Scientist: The target is a YugN-like family protein from Bacillales: MKIENTGLEGVEIEFQAIEDIMEGAGFHYVYDYERVTFDYKIVIQGDIYYLRVQAHAVEGEVPSPHGIVKITNVLLGKHYYPHGVEYDEEFSKQITDKCNKKLESVKDSILSEAK

The starting minibinder is: GSLTKKEIAEIIQKIFVDALNARKGNLTREDEYFIRFHVSEALRDKGYALKYVVNPIREMLEAFRSKGKEGAIEYLKKYSQ

Computed backbone of the complex, before any changes:
């Protein structure tokens, strides 16, 4: 599912700042020079979920510390290894509440460092 | 831990082949990002940084797009030397 109304979409931030904030909150990221995805893994009784925060480079390239990224999407999905993540499922309140709590834990820091 | 190029190539190849088989030979851009993510998790568990494999994964995926599965595996074999 796409998580709407987070206040994060469209925020522009230095990569060094979002890297530090998100890794400090337990996210890990991957990139391809133009895009970055921050993933927070949630495991409940053998089921694997990802809270995903996606961004793309608007100045410089990822992972340049002084590059600027713009947050584009916040997603929740269930992982089916070796497949990908499926977004078109019903997610429990337990999972969605955990995602919202995690997003609130990083939101103020992200907004305070925003351009 | 330090990993050899051979060990890195084996990790990348297993994850790539598993993903490719699950998608019946069709990888979306999202599937490619999950390959990068799973490789990153496997390397982090061994103390190895993602930045050292961003380019090998990119080159393998480019070889896949131009030459198919066998081209991707051929690239990884060359990389592992």

Where does it sit?

Colleague: On target strands and loops spanning roughly His28 to Lys41, Tyr50 to Arg52 and His79 to Val85. The binder's second helix makes most contacts, helped by the first and third. All structures and binding effects here are computed, not measured.

Scientist: Binder Phe37, in helix 2, rests against target Val30, Asp39 and Tyr50. Rate F37H as positive, negative or null for affinity.

Colleague: Positive, by prediction, so it becomes the baseline. His37 hydrogen-bonds to target Asp39 and Tyr50, probably satisfying polar groups that phenylalanine cannot.

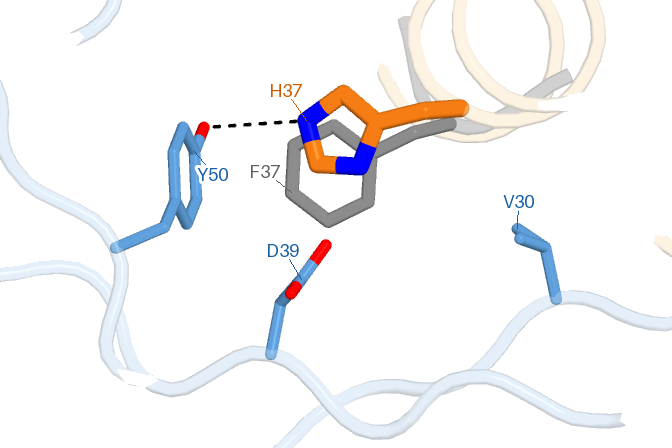
F37H, with the old side chain gray, the new one orange, and target Val30, Asp39 and Tyr50 blue. These views use one predicted model apiece and draw its polar contacts as dashes; the discussion ignores those that don't recur across predictions.

Scientist: Binder Arg44, in helix 2, lies against target His28. True or false: R44K would cost some binding.

Colleague: True, predicted binding is lost. No reliable pose emerges, but since lysine keeps the charge, arginine's reach or flat guanidinium group may matter.

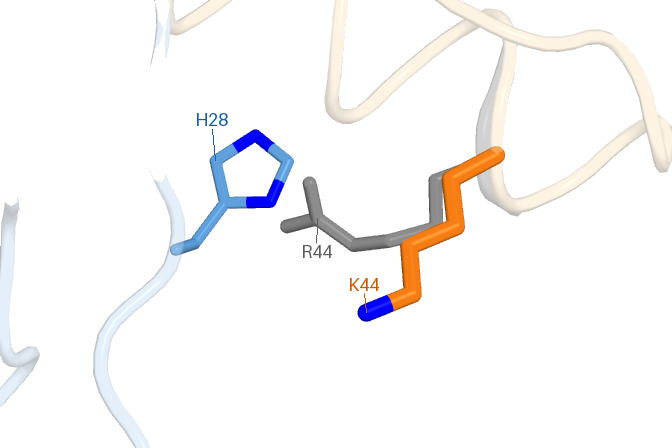
R44K beside target His28.

Scientist: Binder Arg36, in helix 2, touches target Val30 and Asp32. Is R36E likely to harm binding?

Colleague: Yes, it is predicted to be very harmful, leaving the binder's placement uncertain. Glutamate plausibly repels target Asp32.

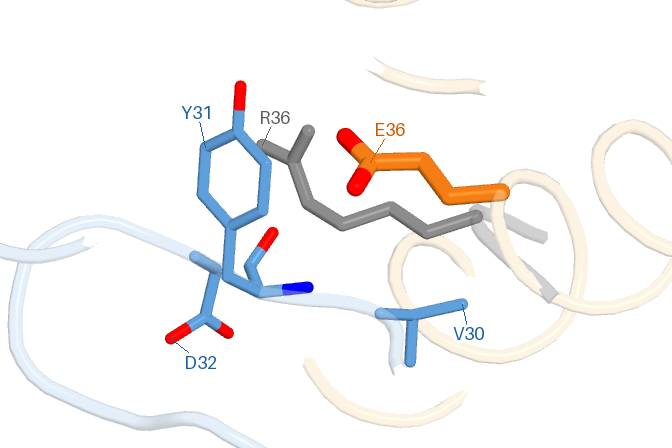
R36E with target Val30, Tyr31 and Asp32.

Scientist: Binder Ile15, in helix 1, only grazes target Tyr81. What does I15V do to affinity?

Colleague: Nothing meaningful; predicted affinity holds steady. Valine grazes the same ring, suggesting a peripheral position. The baseline keeps isoleucine.

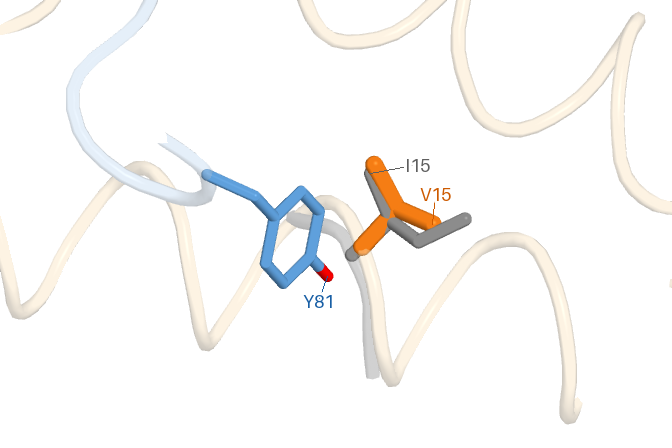
I15V near target Tyr81.

Scientist: Binder Asp18, in helix 1, hydrogen-bonds to target Tyr81, while binder Arg29, in helix 2, forms a salt bridge with target Glu34. Tell me what D18L with R29Q does to affinity.

Colleague: Lowers it sharply in the prediction, with no dependable pose. Losing either polar interaction could be responsible; this design cannot separate them.

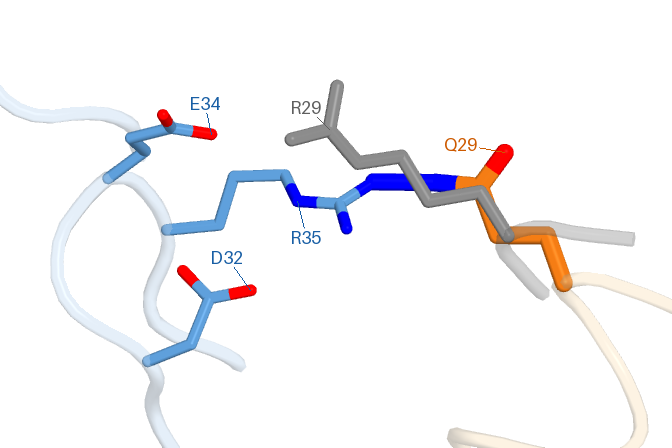
R29Q with target Asp32, Glu34 and Arg35.

Scientist: Binder Phe34, in helix 2, presses on target Tyr81, Pro82 and Gly84. Does F34V sacrifice binding strength?

Colleague: No, predicted strength improves greatly, making this the baseline. Val34 touches just target Gly84, and binder Tyr33 gains hydrogen bonds to the backbone of target Val30 and Thr37. A smaller side chain may let the helix settle better, although binder His37 loses target Asp39.

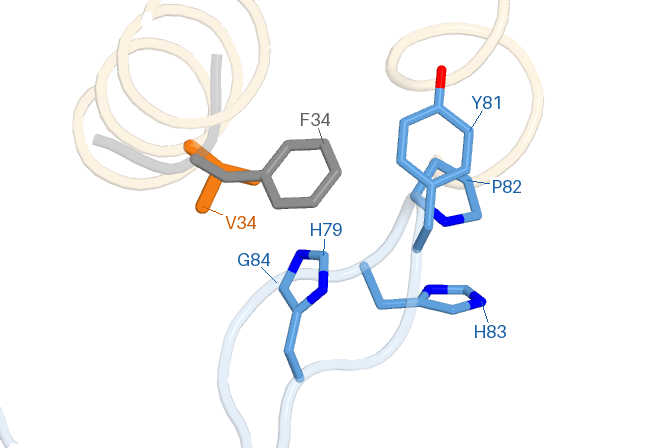
F34V with target Tyr81, Pro82 and Gly84.

Scientist: Binder His37 now rests on target Val30 and Tyr50. How do you rate H37Y for affinity?

Colleague: Strongly negative, by prediction. Tyrosine adds a hydrogen bond to target Tyr50, but binder Arg36 loses a salt bridge to target Asp32, and binder Arg44 a hydrogen bond to target His28. The longer side chain may displace the helix.

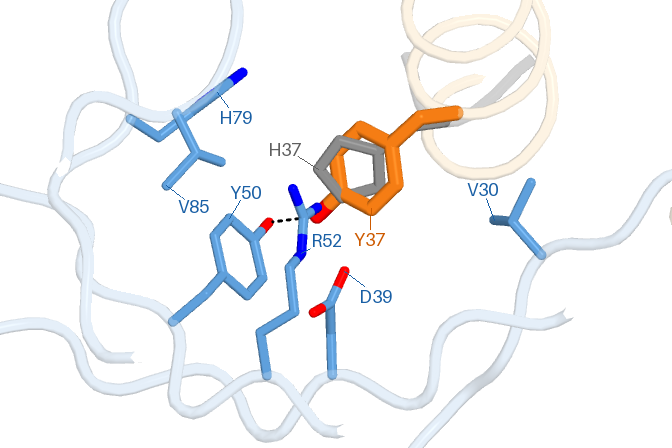
H37Y with target Val30, Asp39 and Tyr50.

Scientist: In the baseline, binder Arg44 has that hydrogen bond to target His28. True or false: R44E would cost binding.

Colleague: True, a large loss is predicted, and no convincing complex forms. Glutamate, shorter and oppositely charged, presumably cannot replace that contact.

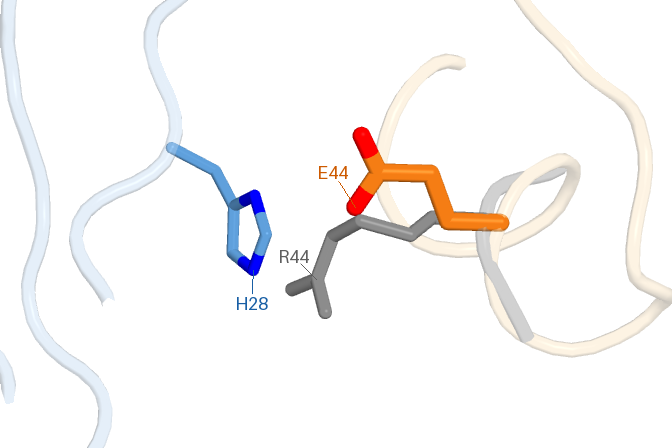
R44E, laid onto the earlier design's pose, beside target His28.

Scientist: Binder Arg29 and, in helix 3, Arg58 form salt bridges with target Glu34 and Asp32, respectively. Is R29Y with R58V likely to be harmful?

Colleague: Yes, weaker binding is expected. Neither replacement keeps a stable target contact. Removing positive charges beside this acidic loop probably hurts, though each mutation's share is unknown.

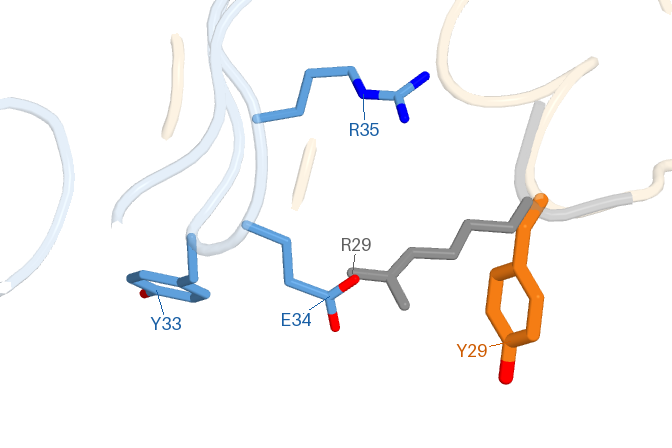
R29Y with target Tyr33, Glu34 and Arg35.

Scientist: Binder Leu50, in helix 3, touches target Val30, and binder Arg44 still holds target His28. What does R44T with L50M do to affinity?

Colleague: Lowers it steeply, as modelled, with no trustworthy pose. The other Arg44 replacements cast suspicion on threonine, but methionine could contribute.

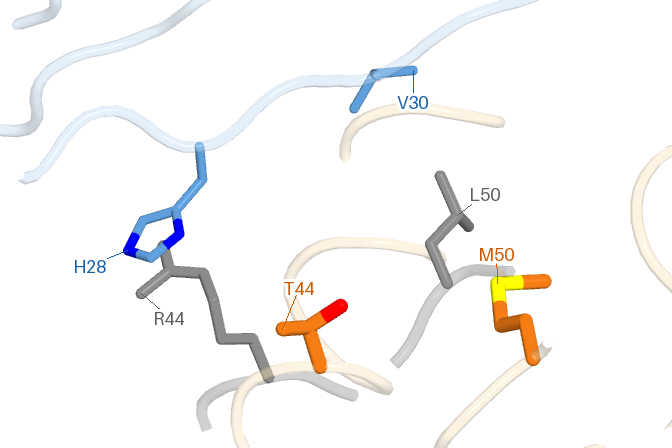
L50M and R44T, laid onto the earlier design's pose, with target His28 and Val30.

Scientist: Binder His37 touches target Val30 and Tyr50, and binder Leu50 shares that valine. Tell me what H37F with L50F does to affinity.

Colleague: Raises it greatly in the prediction, and both join the baseline. Phe37 meets target Tyr50 and Val85, Phe50 covers target Val30 and Tyr31, and binder Asn55 gains a hydrogen bond to target Tyr33. Broader hydrophobic packing may explain it, but neither mutation earns sole credit. Histidine's earlier advantage came alongside binder Phe34, so the preference may depend on neighbors.

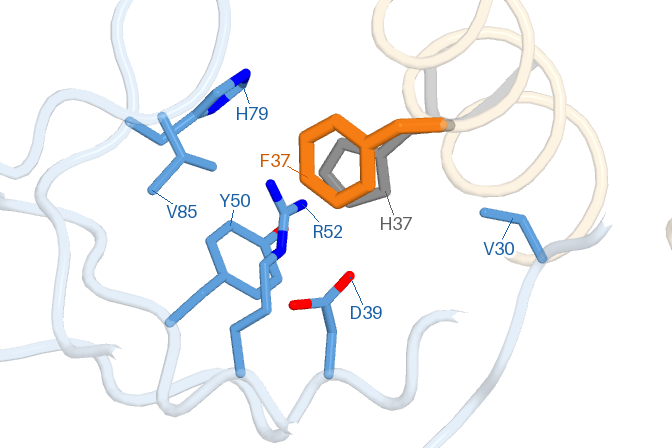
H37F with target Val30, Tyr50 and Val85.

Scientist: Binder Arg58 now just brushes target Tyr33. Does R58F sacrifice binding strength?

Colleague: No, predicted strength is preserved. Phe58 lies against target Tyr31 and Tyr33, but binder Asn55 loses its hydrogen bond and binder Val34 its packing, perhaps cancelling the gain. The baseline keeps arginine.

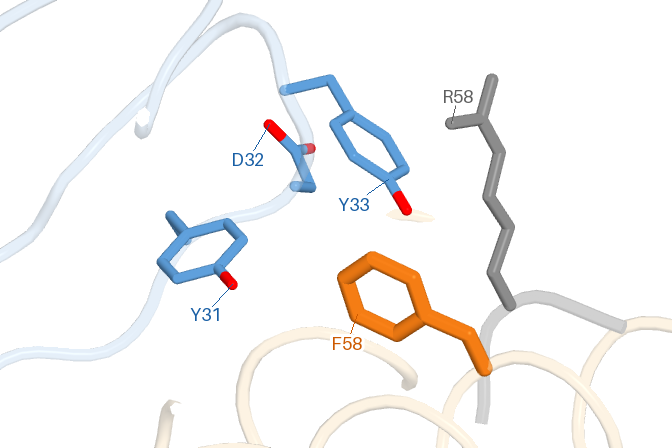
R58F with target Tyr31, Asp32 and Tyr33.

Scientist: Binder Phe37 sits against target Tyr50 and Val85. Rate F37Y as positive, negative or null.

Colleague: Strongly negative for predicted affinity. Tyr37 hydrogen-bonds to target Tyr50 and touches Asp39 instead of Val85, while contacts with target Tyr81 and Pro82 thin out. Accommodating the hydroxyl may shift the binder.

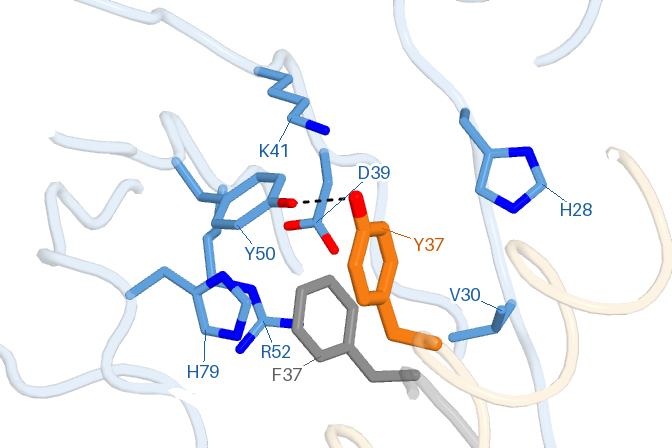
F37Y with target Asp39, Lys41 and Tyr50.

Scientist: Binder Val54, in helix 3, touches target Tyr31, while binder Phe37 retains its packing. True or false: F37I with V54Y would cost binding.

Colleague: True, much predicted binding is lost. Tyr54 keeps target Tyr31, but Ile37 reaches only target Val30, leaving Tyr50 and Val85. A short, branched side chain may fill the ring's space poorly.

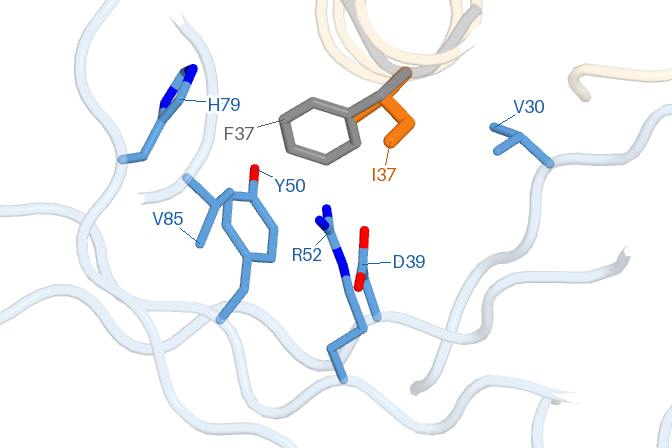
F37I with target Val30, Tyr50 and Val85.

Scientist: Is V54Y alone, replacing that valine against target Tyr31, likely to be harmful?

Colleague: No, it is predicted to be neutral, and valine stays. Tyr54 reaches no additional target residue. That points to F37I as the main cause of the pair's loss.

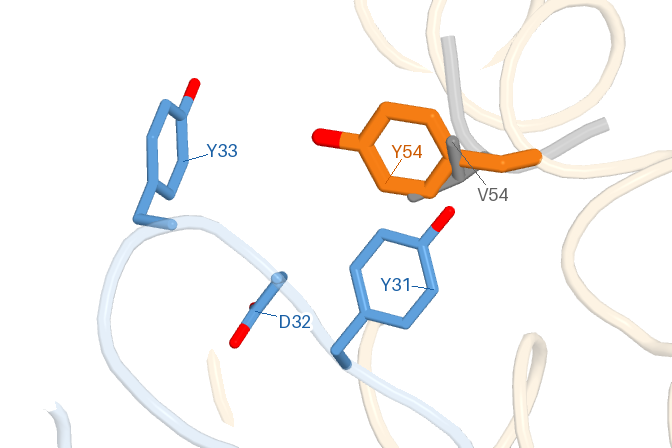
V54Y with target Tyr31, Asp32 and Tyr33.

Scientist: What does F37M, replacing the binder's ring against target Tyr50 and Val85, do to affinity?

Colleague: Lowers it, as modelled. Met37 keeps both contacts and adds target His79, so the contacts alone don't explain the drop. A flexible chain may pack less firmly than a ring.

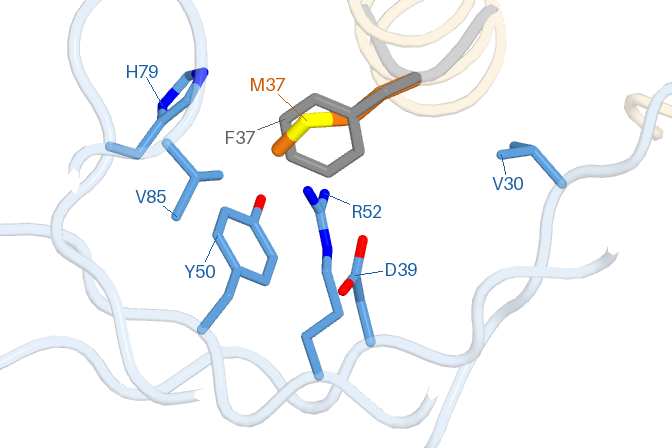
F37M with target Tyr50, His79 and Val85.

Scientist: Tell me what F37D, replacing that same ring, does to affinity.

Colleague: Lowers it greatly in the prediction. Asp37 forms a salt bridge with target Arg52 but sits near target Asp39. Repulsion and lost packing probably outweigh the bridge.

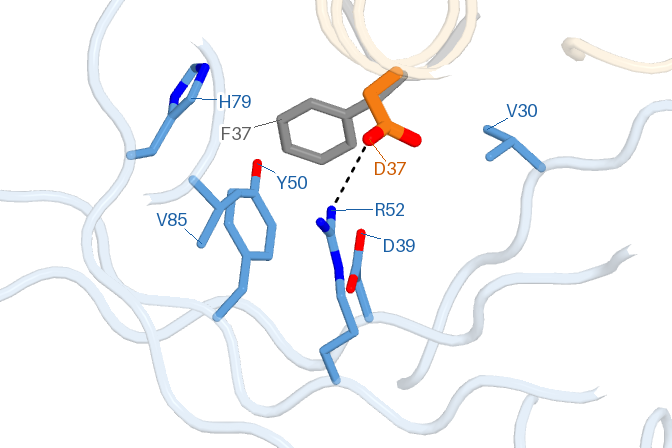
F37D with target Asp39, Tyr50 and Arg52.

Scientist: Which design ranks best overall?

Colleague: The one differing from the start by F34V and L50F. It ranks far above the start, with a confidently predicted interface: GSLTKKEIAEIIQKIFVDALNARKGNLTREDEYVIRFHVSEALRDKGYAFKYVVNPIREMLEAFRSKGKEGAIEYLKKYSQ

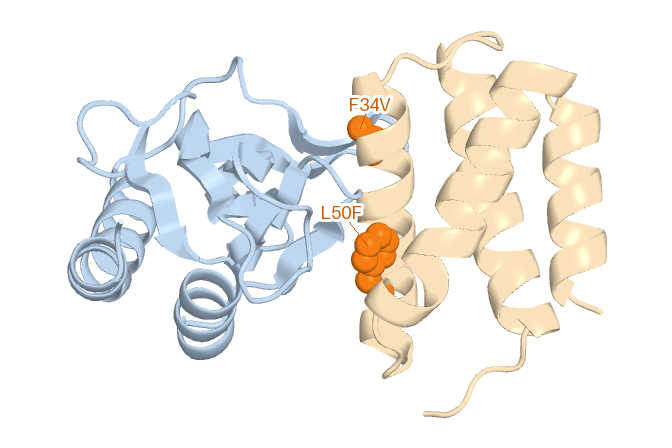
The whole complex, target pale blue and binder pale orange, with F34V and L50F as orange spheres.

Scientist: What does this target want from a binder?

Colleague: The predictions favor a small hydrophobic Val34 against target Gly84, plus Phe37 on target Tyr50 and Val85 together with Phe50 on target Val30 and Tyr31. Around these, they favor binder Arg44 at target His28 and binder Arg36 near target Asp32. Binder Asp18, bonded to target Tyr81, and binder Arg29 seem worth keeping, though that evidence comes from paired mutations.

Binder Tyr33 and His38 hydrogen-bond to target Asp32 and His79, respectively, but no mutation tests them. Binder positions 15, 54 and 58 each tolerate a substitution without benefit.

The predictions disfavor the bulky Phe34, acids at binder positions 36, 37 and 44, even lysine at 44, and tyrosine, methionine or probably isoleucine at 37. A new hydrogen bond or salt bridge is no assurance of improvement when other contacts give way.